The target is the bacterial flagellar secretion chaperone FliS.

Target sequence: MRGSLQSYRKVSLESEITVASPHRIIQLMFAGALQRLAQSRYAIEQNDLVNKGIYINKAVGIIIGLSNSLNMDAGGQIAKNLSDLYDFMLRKISEANLNNDVKAIDDVCDILRTIKEGWDAIPADKHNISSHVEAR

Starting minibinder sequence: EISPELIKIFDEMYDEQKEVYLKDKGKSSEGMSLEELIDKLVKAGKIKESEKPEVKLDYLRFILLKFA

Predicted structure:
């Protein structure tokens, strides 16, 4: 087998995002952020500061991307509320990184899971949902 | 198949937003939004109005490939 498990994941992800709907791409972003936060949580438990930093930076990157992609014009109050929520999550991640605080990571994951559950519940083919980059 | 020029633009946008995050510790609203960037690209003639939805989606693909 050439490459690492990480290389296999990248090739699989590239294949999926090429064909994925806008709704599915946002699902992948939520799932990716949760995975990176889980990895950082484990790194904290193992006193692995190098990997903690790596995984926190990756989670932050995805959440910044989600925040940047909000459609503030068409998304109305929902987009505004999500913007504030992403800002809160980013503050909590910074706090978790500074204090090695797994509870703060768990709090962010709980919020992110709640948002993802709401997103997953939207029928992709029947909704005009504009909280993120998706538009009619 | 995101173009090299577009990847460079996306990298610059992300780097700017990361700097805002690091400097202001949660004041993400101070940077240029993706919508604002896309509108600038249309005005500069770098993308067509009809391409805006796909270019927005390309940014999310870029983020996923970089961080997920």
């Amino acid at each position: 087998m050439r490459g690492s498990l990480q290389s296999y994941r990248k090739v699989s992800l590239e294949s999926e995002i090429t064909v994925a709907s806008p709704h599915r791409i946002i699902q992948l972003m939520f799932a990716g952020a949760l995975q990176r936060l889980a990895q950082s949580r484990y790194a904290i438990e193992q006193n692995d500061l190098v990997n903690k930093g790596i995984y926190i930076n990756k989670a932050v990157g995805i959440i910044i991307g989600l925040s940047n992609s909000l459609n503030m014009d068409a998304g109305g109050q929902i987009a505004k509320n999500l913007s504030d929520l992403y800002d809160f999550m980013l503050r909590k991640i910074s706090e978790a990184n500074l204090n090695n605080d797994v509870k703060a990571i768990d709090d962010v994951c709980d919020i992110l899971r709640t948002i993802k559950e709401g997103w997953d519940a939207i029928p992709a083919d029947k909704h005009n949902i504009s909280s993120h980059v998706e538009a009619r | 198949e995101i173009s090299p020029e577009l990847i460079k633009i996306f990298d610059e946008m992300y780097d700017e937003q990361k700097e805002v995050y690091l400097k202001d510790k949660g004041k993400s609203s101070e940077g240029m939004s993706l919508e604002e960037l896309i509108d600038k690209l249309v005005k500069a003639g770098k993308i067509k109005e009809s391409e805006k939805p796909e270019v927005k989606l390309d940014y999310l693909r870029f983020i996923l490939l970089k961080f997920a």

All structures here are predicted, and every outcome rests on a computed score for the interface, not on a measurement.

## Step 1: Gly26

Lysine in place of the binder's Gly26 is inferior by the score to the starting design. The loop glycine lies just within reach of target Asp87 and Arg91, whereas lysine makes no lasting contact. A long, positive side chain may be unwelcome near Arg91.

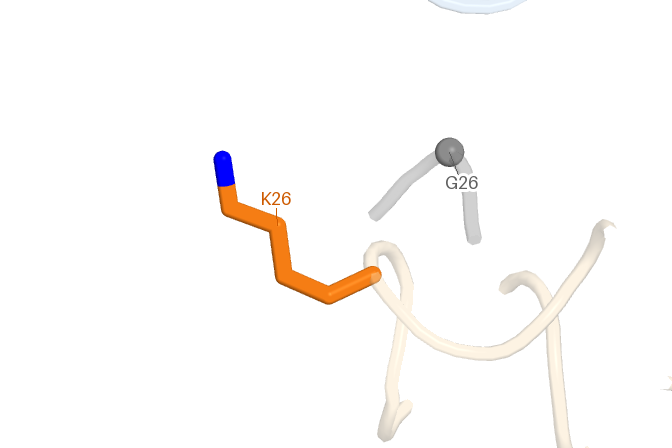
Lysine in place of Gly26, with the old binder laid onto the new pose; close-ups show the old side chain gray, the new one orange and target residues blue, though none is near enough here. The close-ups each come from a single predicted structure, whose polar contacts are dashed; a bond that most other predictions lack is treated as absent in the text.

## Step 2: Glu35

Arginine in place of Glu35, in binder helix 2, is far inferior to the starting design. Glutamate only grazes target Asn71, yet the variant cannot be placed reliably on FliS. The charge reversal may matter, but that one contact does not explain so large an effect.

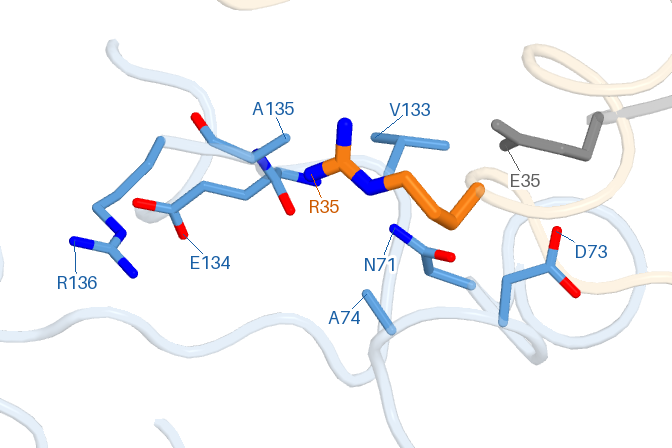
Arginine in place of Glu35, laid onto the earlier pose, near target Asn71, Asp73, Glu134 and Arg136.

## Step 3: Leu60

Isoleucine in place of Leu60, in binder helix 3, scores level with the starting design and is not kept. Both residues pack against target Ile25 and Met29, but isoleucine exchanges Ile26 and Val133 for Ser69. This largely nonpolar patch appears to accept either shape.

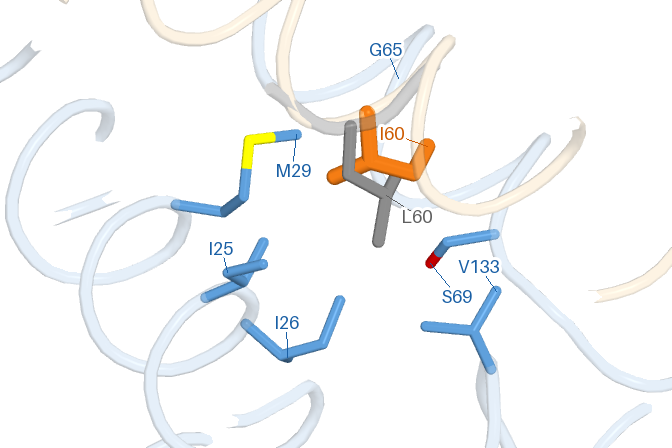
Isoleucine in place of Leu60, with target Ile25, Ile26, Met29, Ser69 and Val133.

## Step 4: Leu57

With glycine in place of Leu57, also in helix 3, the binder is far inferior to the starting design. Leucine covers target Pro22 and Ile25, and without it the predicted arrangement becomes uncertain. Glycine removes this hydrophobic cover and may also loosen the helix.

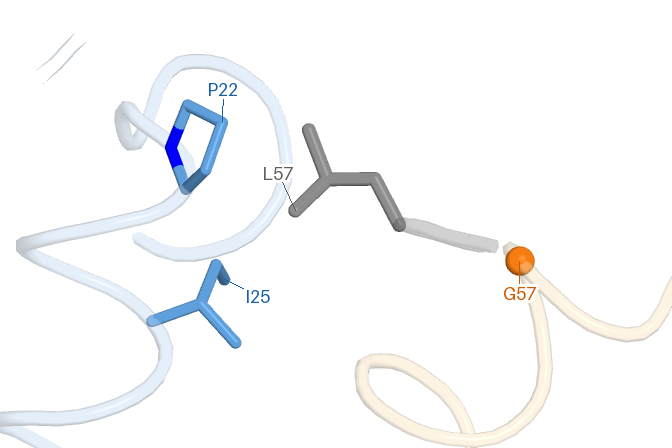
Glycine in place of Leu57, with target Pro22 and Ile25.

## Step 5: Lys18

Tyrosine in place of Lys18, in binder helix 1, is superior by the score and gives the best design so far. Lysine only skims target Asn57, Val60 and Ile64, while tyrosine hydrogen-bonds to Asn57 and packs against Val60. A ring with a polar tip likely suits this mixed surface, although binder Tyr21 loses its hydrogen bond to the backbone of target Leu90.

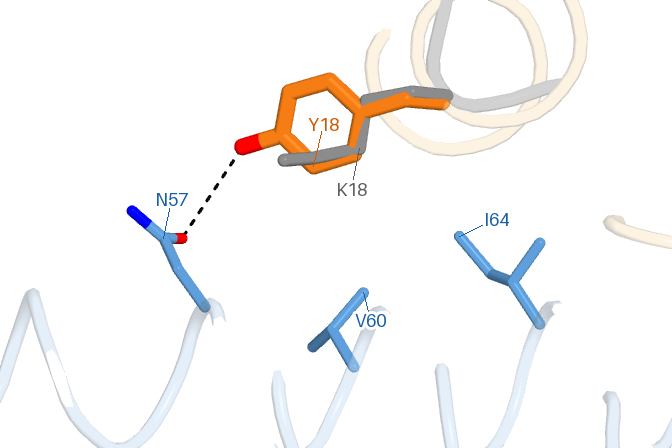
Tyrosine in place of Lys18, with target Asn57, Val60 and Ile64.

## Step 6: Tyr21

Alanine in place of the binder's Tyr21 is inferior to the best design so far. From helix 1, the tyrosine spans target Val60, Ile64 and Leu90, whereas alanine scarcely reaches Ile64. A methyl group is probably too small to cover this hydrophobic patch.

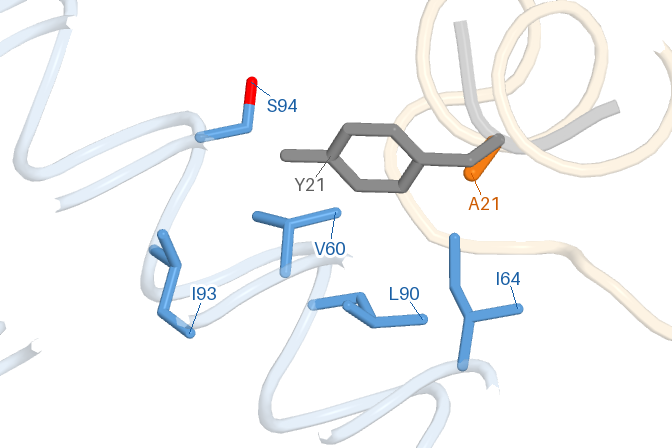
Alanine in place of Tyr21, with target Val60, Ile64 and Leu90.

## Step 7: Lys25

Asparagine in place of Lys25, in the binder loop after helix 1, leaves the score essentially unchanged and is not kept. Lysine brushes target Arg91 and Ser94, and asparagine only Arg91. Neither side chain seems to contribute much.

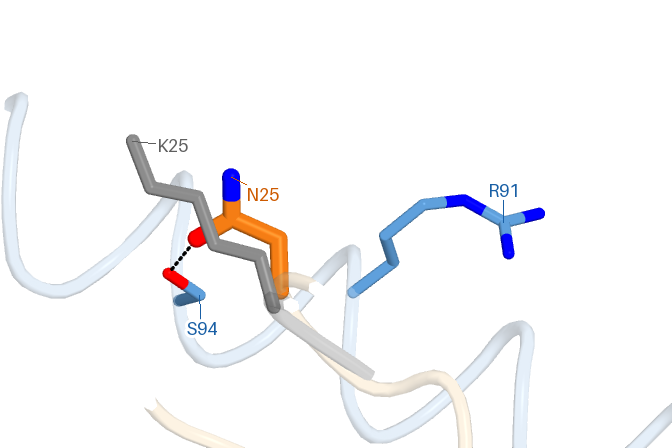
Asparagine in place of Lys25, with target Arg91 and Ser94.

## Step 8: Leu64

Phenylalanine in place of Leu64, in binder helix 3, is on a par with the best design so far, and leucine stays. The ring retains the contacts with target Leu28 and Met29 and adds Leu13 and Ile17. Losses elsewhere, including binder Ile63 against target Ile62, may offset the extra packing.

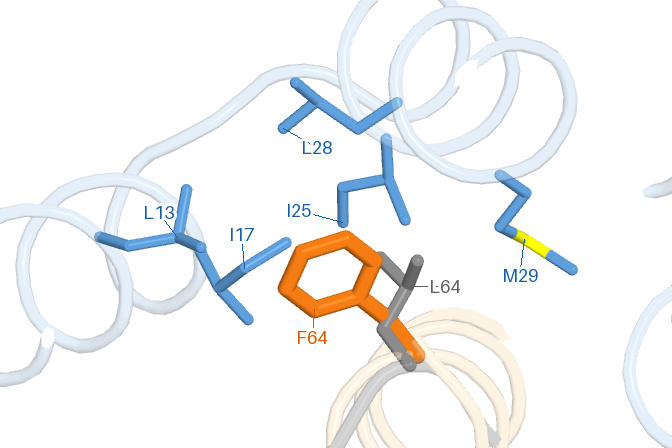
Phenylalanine in place of Leu64, with target Leu13, Ile17, Leu28 and Met29.

## Step 9: Arg61

Proline in place of the binder's Arg61 is far inferior by the score. Arginine hydrogen-bonds to the backbone of target Ile17 and Thr18 and lies against Ile17 and Ile25, while the variant has no dependable modelled position. Proline cannot donate these bonds and probably distorts helix 3.

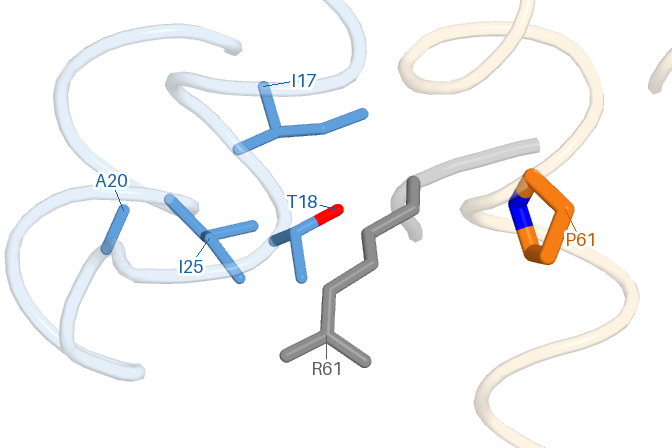
Proline in place of Arg61, laid onto the earlier pose, with target Ile17, Thr18, Ala20 and Ile25.

## Step 10: Phe67

Tyrosine in place of Phe67, at the end of binder helix 3, is inferior to the best design so far. Both rings rest on target Lys58, Gly61 and Ile62, and the backbone hydrogen bond to target Arg36 persists. The added hydroxyl may be awkward to bury, and binder Ser28 loses hydrogen bonds to target Ser67 and Asp87, but the contacts do not settle the cause.

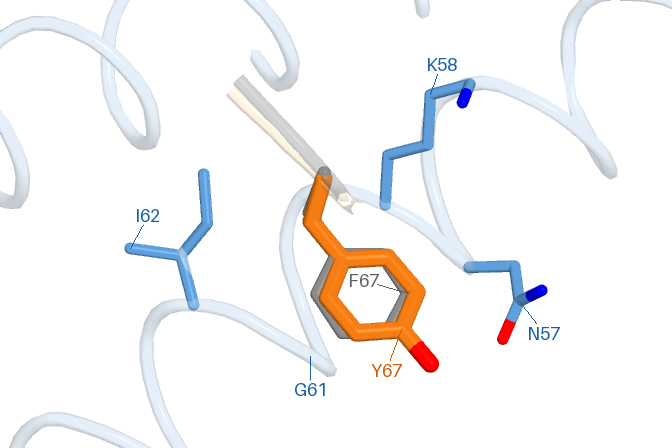
Tyrosine in place of Phe67, with target Asn57, Lys58, Gly61 and Ile62.

## Step 11: Ile63

Serine in place of Ile63, in binder helix 3, makes no clear difference to the score and is not kept. Isoleucine contacts target Met29, Ile62 and Gly65, and serine only Met29. New hydrogen bonds from binder Tyr14 to the backbone of target Gly61 and Gly65 may compensate.

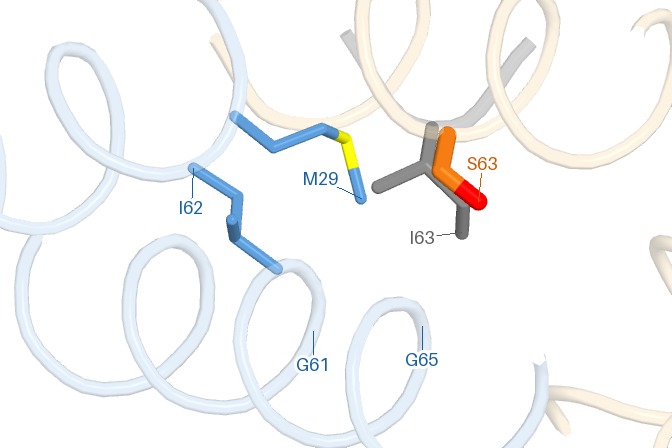
Serine in place of Ile63, with target Met29, Gly61, Ile62 and Gly65.

## Step 12: Gly26

Serine in place of the binder's Gly26 matches the best design so far, and glycine stays. Faint contacts with target Asp87, Leu90 and Arg91 give way to packing against Arg91. Together with step 1, this suggests that the loop accepts a small neutral residue more readily than a long positive one.

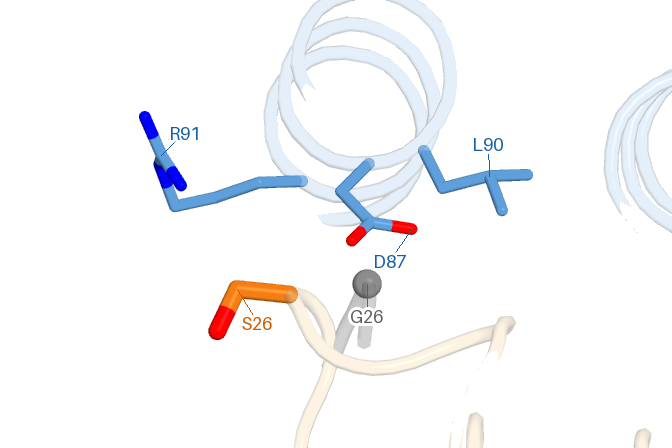
Serine in place of Gly26, with target Asp87, Leu90 and Arg91.

## Step 13: Lys25

Proline in place of the binder's Lys25 is superior by the score, and the mutation joins Tyr18 in the best design so far. Proline sits against target Ser94, which lysine only brushes. Binder Ser29 gains a backbone hydrogen bond to target Asp87, while the side chain of binder Ser28 gives up its bonds to target Ser67 and Asp87. Since asparagine here is neutral in effect, the gain likely comes from proline's packing or its stiffening of the loop, not from removing the charge.

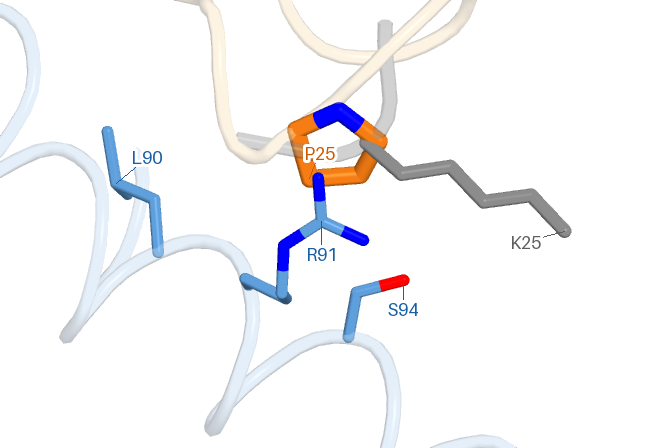
Proline in place of Lys25, with target Leu90, Arg91 and Ser94.

## Step 14: Lys66

Glutamine in place of Lys66, in binder helix 3, scores about the same as the best design so far and is not kept. Either residue makes only glancing contact with target Lys58, so the charge here seems to matter little.

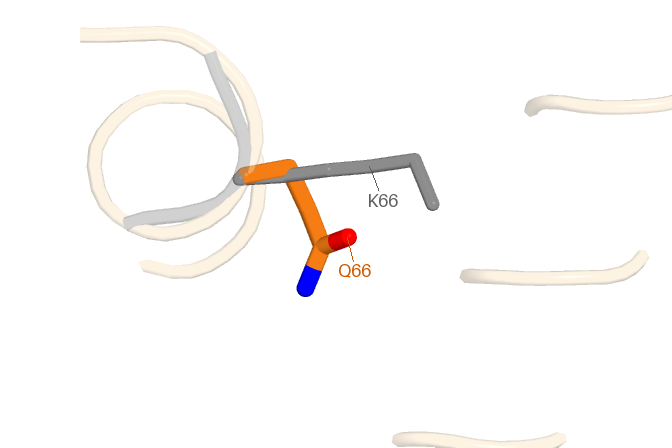
Glutamine in place of Lys66, with no target residue near enough to be drawn.

## Step 15: Ala68

With leucine in place of Ala68, the binder's last residue, the score holds steady and alanine stays. Leucine preserves the backbone hydrogen bond to target Arg36 and adds packing against target Leu13. Such a contact may be worth little at a chain end, which is often mobile.

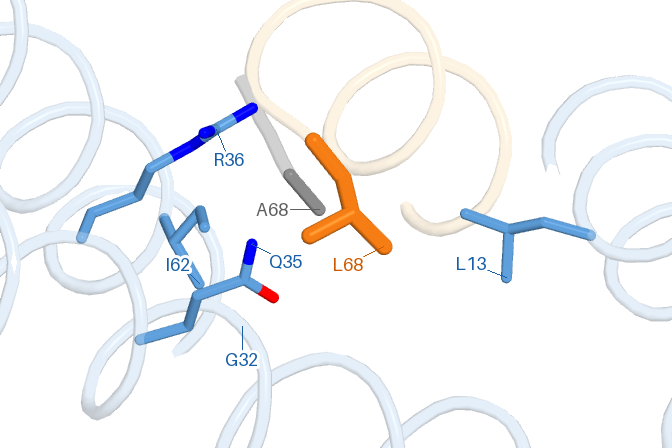
Leucine in place of Ala68, with target Leu13, Gly32, Gln35, Arg36 and Ile62.

## Step 16: Ala68

Lysine in place of the binder's Ala68 is comparable to the best design so far and is not kept. Its backbone hydrogen-bonds to target Lys58 as well as Arg36, while binder Tyr18 loses its bond to target Asn57. Position 68 appears to act through its backbone, with any of the three side chains tried.

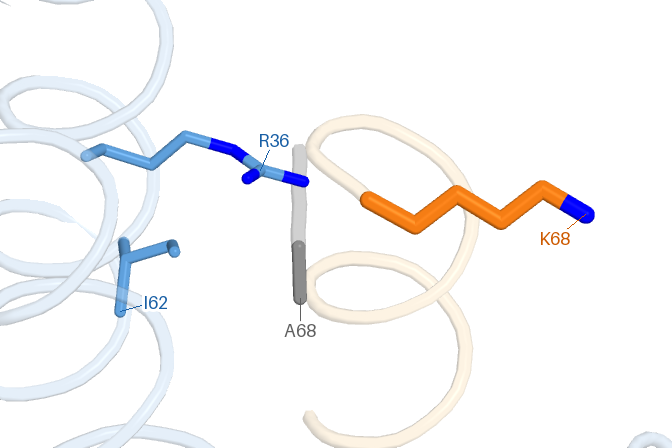
Lysine in place of Ala68, with target Arg36 and Ile62.

## Step 17: Leu65

Proline in place of Leu65, in binder helix 3, is far inferior to the best design so far. Leucine lies against target Glu14 and Ile17, but proline hardly reaches Ile17. Binder Leu60 also loses target Met29 and Val133, and binder Arg61 loses its bond to the Ile17 backbone. This spread suggests that proline disturbs the helix beyond its own position.

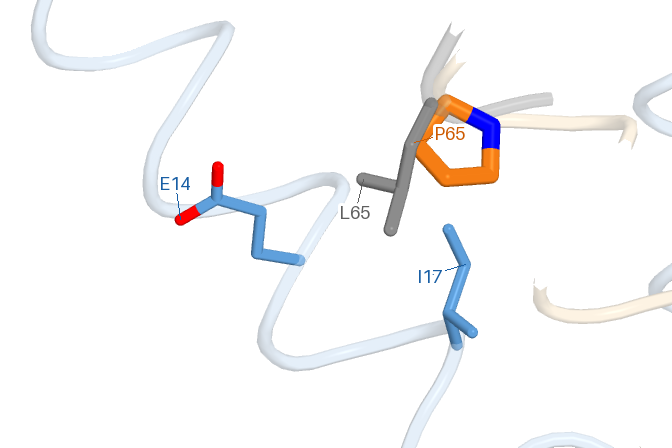
Proline in place of Leu65, with target Glu14 and Ile17.

## The final design

The best design overall carries tyrosine in place of Lys18 and proline in place of Lys25. It is far superior to the starting design by the score, and its interface is predicted with confidence.

Final sequence: EISPELIKIFDEMYDEQYEVYLKDPGKSSEGMSLEELIDKLVKAGKIKESEKPEVKLDYLRFILLKFA

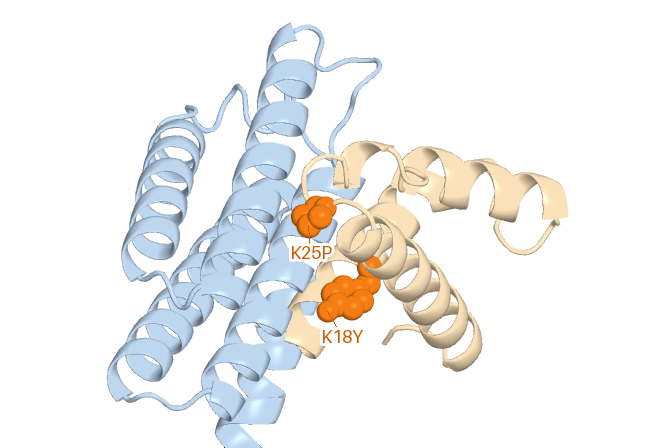
The final complex, with FliS pale blue, the binder pale orange and the side chains that differ from the start as orange spheres.

## What the predictions favor against FliS

The predictions favor an intact binder helix 3 that presents hydrophobic side chains. Its Leu57, Leu60, Leu64 and Leu65 cover the target surface around Ile17, Pro22, Ile25 and Met29, and its Arg61 hydrogen-bonds to the target backbone. At binder position 67, phenylalanine is preferred to tyrosine. Isoleucine at 60, serine at 63, phenylalanine at 64 and the mutations tried at 66 and 68 are each tolerated without benefit.

On binder helix 1, tyrosines are favored at 18 and 21, where they cover target Val60, Ile64 and Leu90 and offer a hydrogen bond to Asn57. The following binder loop does best with proline at 25, against target Ser94, and a small residue at 26.

The binder changes to avoid are proline at 61 or 65, glycine at 57 and arginine at 35, which carry the largest predicted penalties, followed by alanine at 21, lysine at 26 and tyrosine at 67.